# Nanobody edits at a site on TonB

A lone tyrosine stands out among the mostly aliphatic and charged side chains of this site on TonB, a protein from Candidatus Kryptonia. The binder is a nanobody (VHH), and both chains are numbered sequentially.

Target: MLRKIFYLGIALIIASCTKMNDDKAKSINTPVTPKFEPRKESYSIMAEKMPEIIGGLESIQKKVIYPEEAIKNKIEGTVYVLAYVNENGDVDFAEVLKGIGYGCDETAKKAVLETKFKPAYTQGKPIKVRIVIPIRFKLSK

Starting nanobody: QVQLVESGGGLVQAGGSLRLSCAASGFDLSTLQMYWYRQAPGKEREWVAAIMPALDDTEYADSVKGRFTISRDNAKNTVYLQMNSLKPEDTAVYYCYVFFSRSYWGQGTQVTVSA

Computed backbone of the complex, before any changes:
């Protein structure tokens, strides 16, 4: 049945790392950083100074790629991405809270991951925060 | 244009309760990170509470934890601050604030707690 095949497919992908990843990841000691999923308790949602995008909104706009599938289907809207911003102003992790599909969610997440911030500050010290970044998709002309 | 309007402030005796409201226009609060701040006379503005969209994670300043509750009503596009067990130290102008794309502050609502 489709559910059993889907479940087995997910388990196979995770457990085997597929033939390409399983063959390489398990048999080779690479200095690859494990996929990071931050503890959200380590990231405040409040700060005296919240993070600021270096280069402003224009810098994010440059990184957003409008997927061909979304263009074809005339998909517009806003993807809301939760960014985990560290003390250096880098994004450690990002997840889509509300998407519009058609490839937009992944391109929005990638743009956020590549964004540099002035970090958040409390009492003059940089801190880790979680913030929601709206990424707009609008067809022009 | 985005606009934030606070209401519900007033005079209350110590130990009492108040419920503040922040009504938004021009955007959908259900998708935004929302905050309450306050500023007492002669003091710097300080954060009080925050609420995340979708997940409804909340965070509170230590001085109000256990007494104040932030919540939202998506149907009314409104965020609330329920303030219980009020103390004279809670006297301040309370502001709602929307973080990120640009700063949006409400005009504030006065809360006065008499001894």
């Amino acid at each position: 049945m489709l559910r059993k095949i889907f479940y087995l497919g997910i388990a196979l992908i995770i457990a085997s790392c597929t033939k390409m990843n399983d063959d390489k990841a398990k048999s080779i000691n690479t200095p690859v950083t494990p996929k990071f999923e931050p503890r959200k308790e380590s990231y405040s949602i409040m700060a005296e100074k919240m993070p600021e995008i270096i280069g402003g909104l224009e810098s994010i706009q440059k990184k957003v790629i409008y997927p061909e599938e979304a263009i074809k289907n005339k998909i517009e809207g806003t993807v809301y991405v939760l960014a985990y911003v560290n003390e250096n102003g880098d994004v450690d992790f990002a997840e889509v809270l509300k998407g519009i599909g058609y490839g937009c969610d992944e391109t929005a997440k990638k743009a956020v991951l590549e964004t540099k911030f002035k970090p958040a500050y409390t009492q003059g010290k940089p801190i880790k925060v979680r913030i929601v970044i709206p990424i707009r998709f609008k067809l022009s002309k | 244009q985005v606009q934030l309007v606070e209401s519900g402030g007033g005079l209350v005796q110590a130990g009492g309760s108040l419920r503040l409201s922040c009504a938004a226009s021009g955007f959908d609060l259900s998708t935004l990170q929302m905050y309450w701040y306050r500023q007492a006379p002669g003091k710097e503005r300080e954060w009080v509470a925050a609420i995340m969209p979708a997940l409804d994670d909340t965070e509170y300043a230590d001085s109000v934890k256990g007494r104040f509750t932030i919540s939202r009503d998506n149907a009314k596009n409104t965020v609330y601050l329920q303030m219980n067990s009020l103390k004279p130290e809670d006297t301040a102008v309370y502001y709602c604030y929307v973080f990120f794309s640009r700063s949006y502050w409400g005009q504030g609502t006065q809360v006065t707690v008499s001894a």

Nothing here is measured in a laboratory: structures and effects alike are computational predictions. Each candidate is built from and compared with the reference, the best design so far. All edits are to the nanobody.

## CDR2 and its neighbours

Candidate 1 combines Leu55Phe and Asp57His in CDR2 with Phe100Leu in CDR3, and predicted affinity decreases. Its placement on TonB is uncertain. In the reference, Asp57 forms salt bridges with TonB Lys40 and Arg130, while Phe100 rests on TonB Pro134. Losing the acid may contribute.

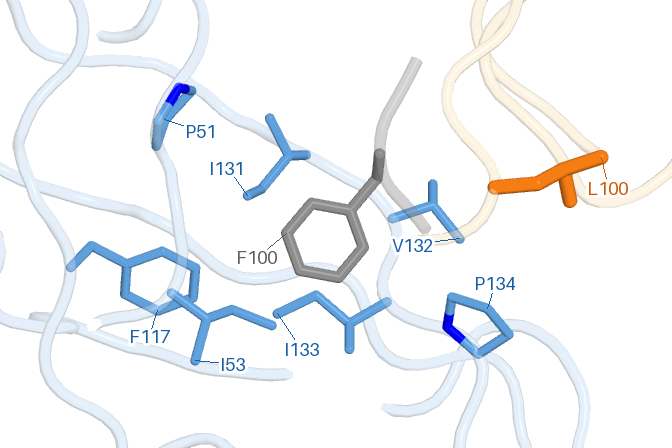
Phe100Leu overlaid on the reference pose near TonB Pro134, with the old side chain gray, the new one orange and target residues blue. Each close-up shows one of several predicted models, with close polar atoms joined by dashes; some don't hold up in repeat predictions, and the text doesn't count them.

With Gln33Ala, Ala50Met and Glu59Val, candidate 2 shows a large decrease in predicted affinity and cannot be positioned reliably. Gln33 hydrogen-bonds to the TonB backbone at Ile45, Arg130 and Val132, and Glu59 to TonB Ser44 and the Ile45 backbone. Neither replacement side chain can do this, and methionine may crowd TonB Ile45 and Met46.

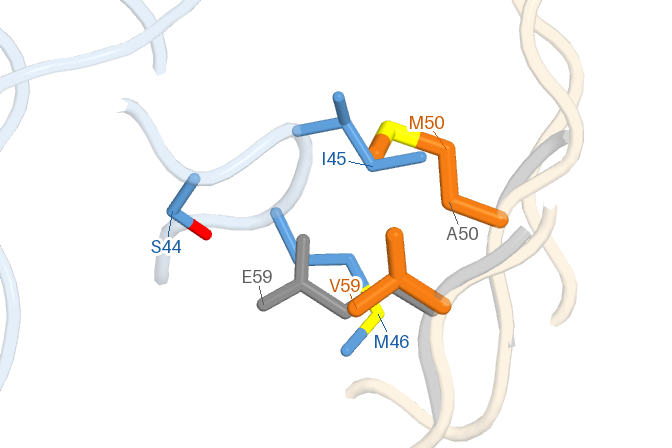
Glu59Val and Ala50Met overlaid on the reference pose beside TonB Ser44, Ile45 and Met46.

Candidate 3 carries only Ile51Val, which decreases predicted affinity. Both side chains merely graze TonB Ile45, so the contacts do not explain the result.

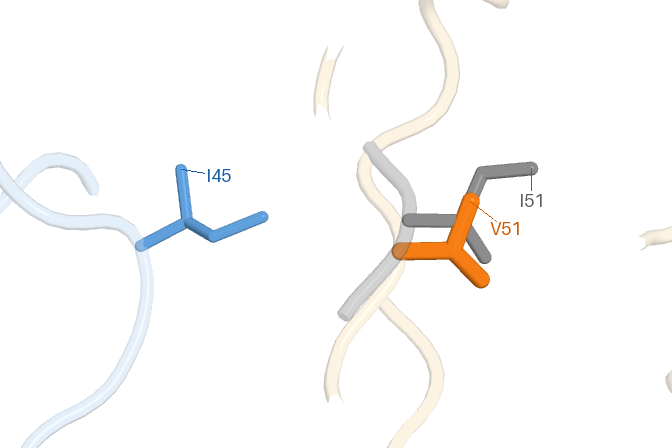
Ile51Val beside TonB Ile45.

Leu29Asp and Ser30Arg in CDR1 join Met52Ile in candidate 4, and predicted affinity increases. Positions 29 and 30 make no lasting contact before or after. Ile52 keeps methionine's contact with TonB Ile45 but not Leu82, and the nanobody's Thr31 now meets TonB Leu97. No edit can be singled out, and all three enter the reference.

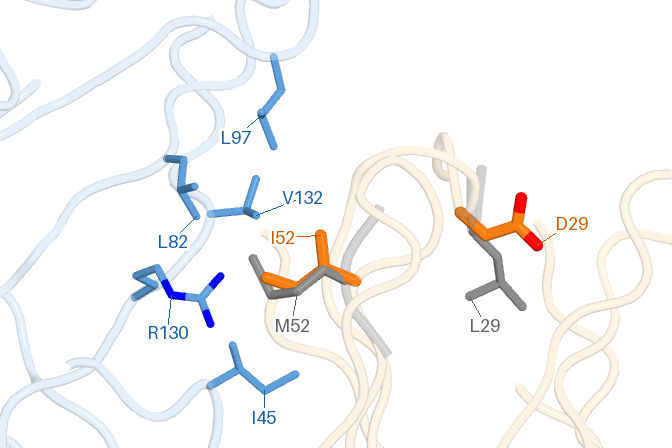
Met52Ile and Leu29Asp, with TonB Ile45, Leu82 and Leu97.

Candidate 5 introduces Leu32Ile, Ile51Thr and Leu55Phe; predicted affinity decreases sharply. No dependable pose emerges. The reference sets Leu32 against TonB Tyr80 and Val132, and Leu55 against TonB Leu97, so altered side-chain shapes may fit this hydrophobic surface poorly.

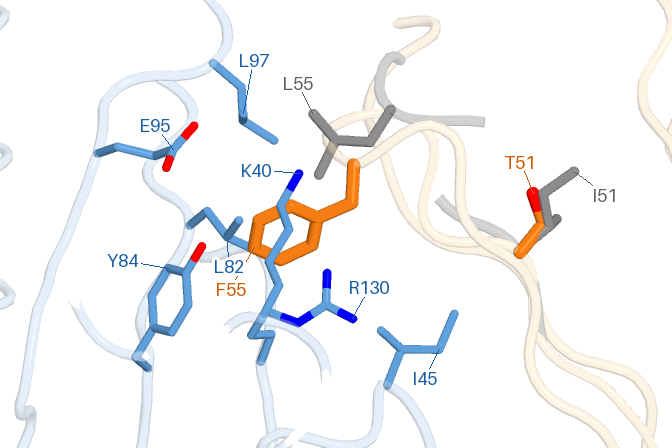
Leu55Phe and Ile51Thr overlaid on the reference pose near TonB Ile45, Leu82 and Leu97.

Ala50Phe, Ile51Phe and Glu59Tyr make up candidate 6, whose predicted affinity decreases steeply. Its binding mode is also unresolved. Ala50 and Glu59 both lie against TonB Ile45 and Met46, where there may be too little room for aromatic rings.

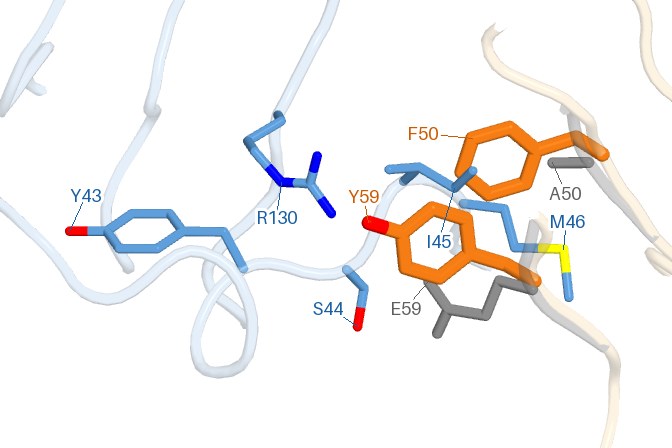
Glu59Tyr and Ala50Phe overlaid on the reference pose beside TonB Ser44, Ile45 and Met46.

## CDR1 and the tip of CDR2

In candidate 7, Leu32Lys, Tyr35Arg and Leu55Thr together decrease predicted affinity. Lys32 hydrogen-bonds to TonB Tyr80 but gives up Val132, and Thr55 only brushes TonB Leu97. Arg35 still touches TonB Met46 and Met50, placing a charge against nonpolar side chains. Gln33 also loses its backbone bonds to TonB Arg130 and Val132, which may outweigh the new bond.

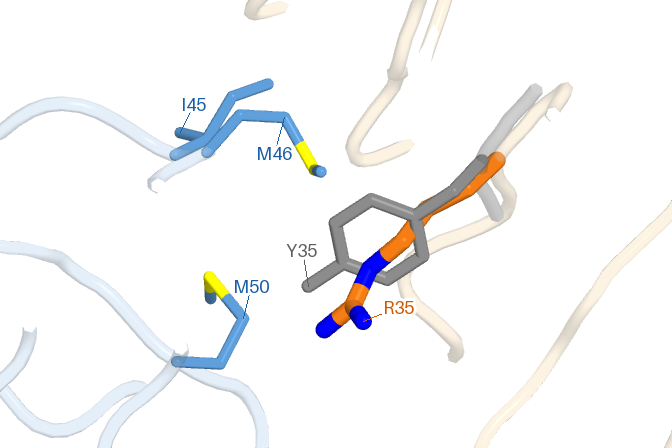
Tyr35Arg beside TonB Ile45, Met46 and Met50.

Candidate 8 has Asp28Phe, Ile51Val and Ile52Lys, and the decrease in predicted affinity is large. Its pose is uncertain. The edits remove Asp28's salt bridge with TonB Lys98, put a charge where Ile52 meets TonB Ile45, and repeat the valine that was unfavorable alone.

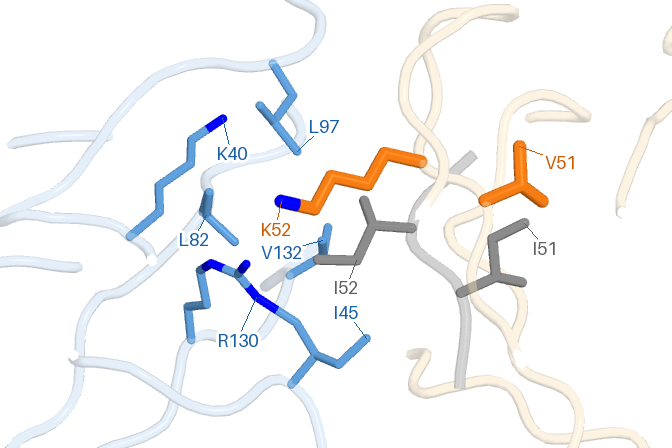
Ile52Lys and Ile51Val near TonB Ile45, Leu82 and Arg130.

For candidate 9, with Asp28Tyr, Thr31Asp and Ala50Asn, predicted affinity decreases. Tyr28 leaves TonB Tyr80 and Lys98, while Asp31 takes over the salt bridge to that lysine. Polar Asn50 retains only a faint contact with TonB Ile45. The nanobody shifts and Gln33 loses its backbone hydrogen bonds, a plausible cost.

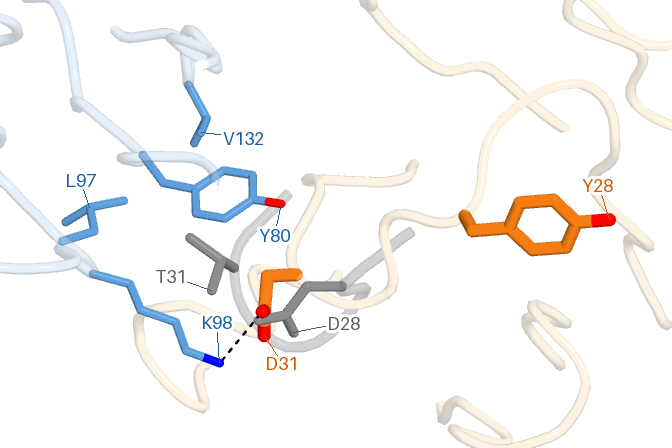
Thr31Asp and Asp28Tyr near TonB Tyr80, Leu97 and Lys98.

The single edit in candidate 10, Ala54Leu, increases predicted affinity. Alanine makes no consistent contact, whereas leucine reaches TonB Tyr80 and Lys98, probably covering the ring and the lysine's aliphatic stem. Thr31 and Leu32 withdraw from that tyrosine, Leu55 gains TonB Leu82, and Asp28 pairs with TonB Arg136. This becomes the reference.

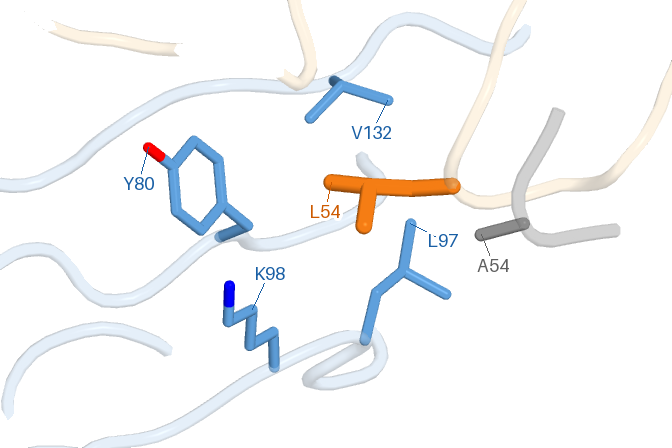
Ala54Leu beside TonB Tyr80, Leu97 and Lys98.

## CDR3 and the other loops

Candidate 11 combines Met34Tyr, Leu55Thr and Phe100Ser, with a decrease in predicted affinity. Position 34 makes no stable contact either way. The smaller Thr55 keeps TonB Leu97 but loses Leu82, and Ser100 scarcely reaches TonB Pro134. The pose shifts, and Asp28 parts from TonB Arg136. Reduced hydrophobic coverage is one possible cause.

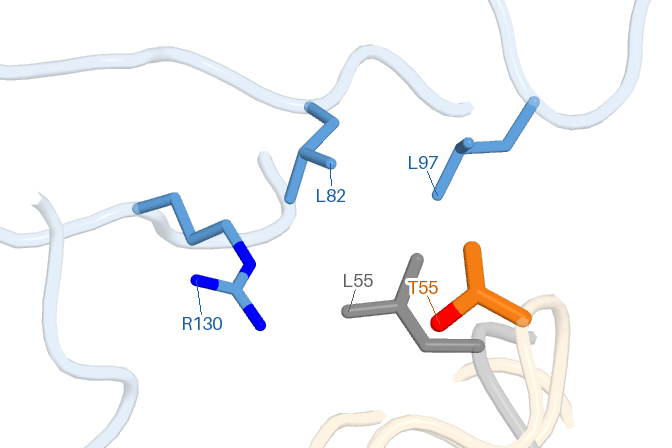
Leu55Thr near TonB Leu82, Leu97 and Arg130.

Gln33Tyr, Phe99Met and Ser101Val, in candidate 12, decrease predicted affinity greatly. Tyr33 touches TonB Ile45, Leu82, Ile131 and Val132 but lacks glutamine's backbone bond to Val132. Met99 nearly abandons the phenylalanine's contacts with TonB Ile131 and Ile133, while Val101, like serine, meets TonB Leu57. Broader contact at position 33 apparently cannot offset the losses.

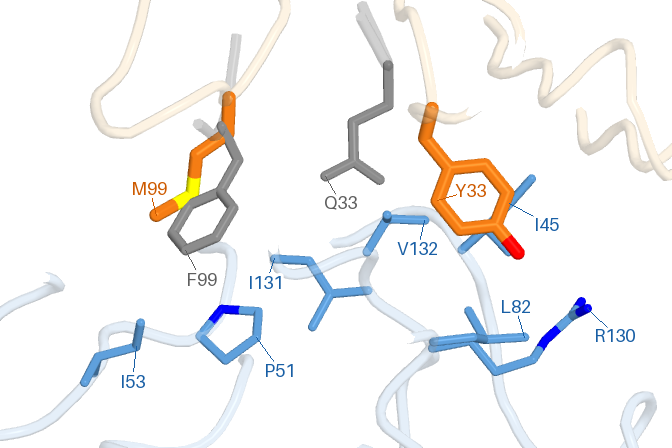
Gln33Tyr and Phe99Met near TonB Ile45, Ile131 and Val132.

Candidate 13 tests Asp29Gly alone, and predicted affinity decreases. In the current reference, Asp29 lies against TonB Tyr80 and hydrogen-bonds to it. Glycine does neither, and the neighbouring Asp28 loses TonB Arg136. The aspartate may therefore help hold CDR1 in place.

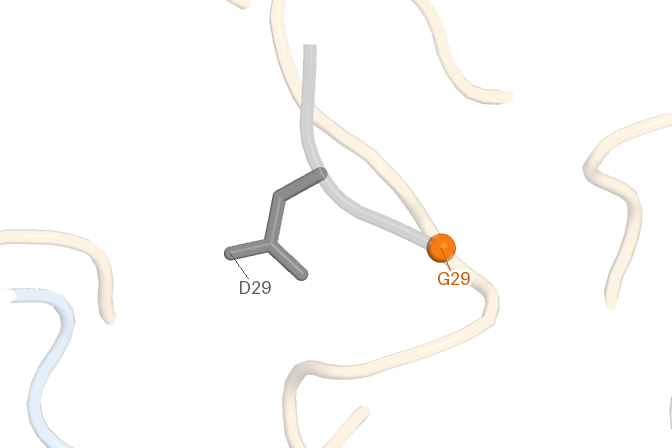
Asp29Gly, with the reference overlaid on the new pose and no target residue close enough to draw.

Asp57Gly, Phe99Gly and Phe100Tyr leave the predicted affinity of candidate 14 essentially unchanged. Asp57 only grazes TonB Ile45 in this reference, so glycine gives up little. Gly99 loses most contact with TonB Ile131 and Ile133, but Tyr100 spans TonB Leu57, Ile131 and Pro134, perhaps compensating. Asp28 again loses its salt bridge, here without a net cost. The reference stays.

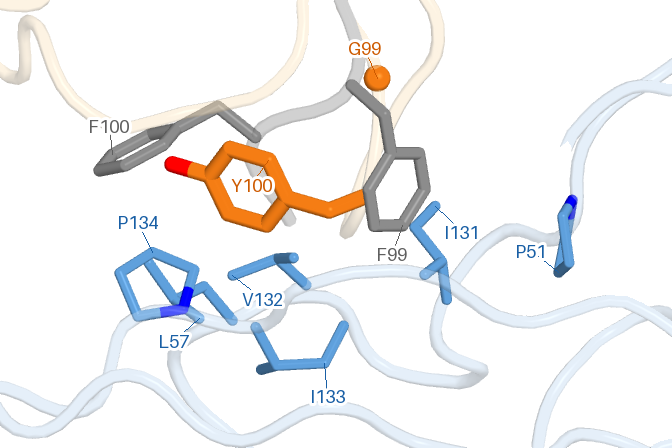
Phe100Tyr and Phe99Gly near TonB Leu57, Ile131 and Pro134, with the reference overlaid on the new pose.

Candidate 15 carries Phe99Leu, Phe100Ser and Ser101Val, and its predicted affinity increases. Leu99 keeps TonB Ile131 and trades Ile133 for Met50. Ser100 largely releases TonB Pro134, which Val101 now covers along with TonB Leu57. Ser100 and Val101 each also appear in a less favorable candidate, so the benefit may depend on the combination. All three edits are kept.

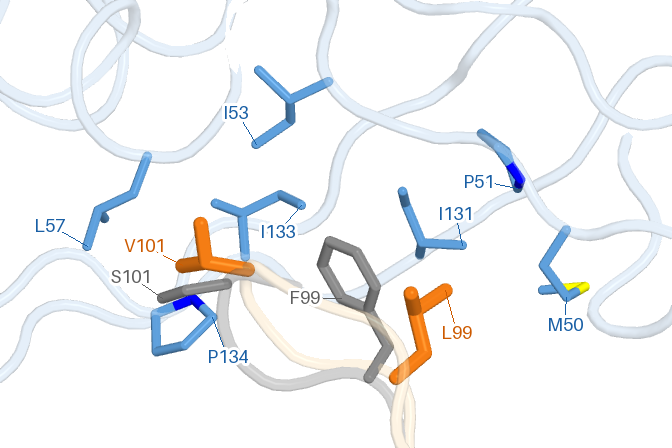
Phe99Leu and Ser101Val near TonB Met50, Leu57, Ile131 and Pro134.

## The whole interface

Candidate 15 is the best design overall, with a confidently modelled interface and far higher predicted affinity than the start. It carries Leu29Asp, Ser30Arg, Met52Ile, Ala54Leu, Phe99Leu, Phe100Ser and Ser101Val.

Final nanobody: QVQLVESGGGLVQAGGSLRLSCAASGFDDRTLQMYWYRQAPGKEREWVAAIIPLLDDTEYADSVKGRFTISRDNAKNTVYLQMNSLKPEDTAVYYCYVLSVRSYWGQGTQVTVSA

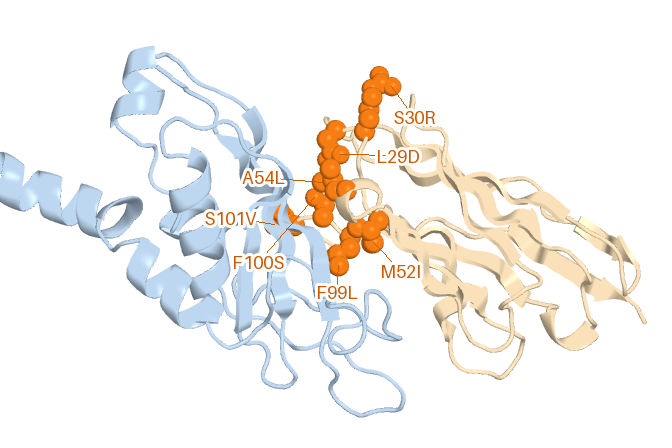
The final complex, with TonB pale blue, the nanobody pale orange and side chains that differ from the start as orange spheres.

The predictions favor aliphatic side chains over TonB's hydrophobic patches. Leu54 and Leu55 cover the target's Tyr80, Leu82 and Leu97, while Leu99 and Val101 cover its Met50, Leu57, Ile131 and Pro134. Along the TonB loop from Ile45 to Met50, the favored arrangement is a small Ala50 beside Ile52 and Glu59, with the aromatic Tyr35, Tyr37, Trp47 and Tyr97.

The favored polar groups are Gln33, bonded to the TonB Val132 backbone, and Asp29, beside TonB Tyr80. Asp28 and Asp57 pair with TonB Arg136 and Arg130, although these salt bridges seem less essential.

Single edits support leucine at 54 and argue against shortening Ile51 or removing the Asp29 side chain. On the weaker evidence of combined edits, the predictions also disfavor replacing Gln33 or Leu55, enlarging Ala50, and placing positive charges at 32, 35 or 52.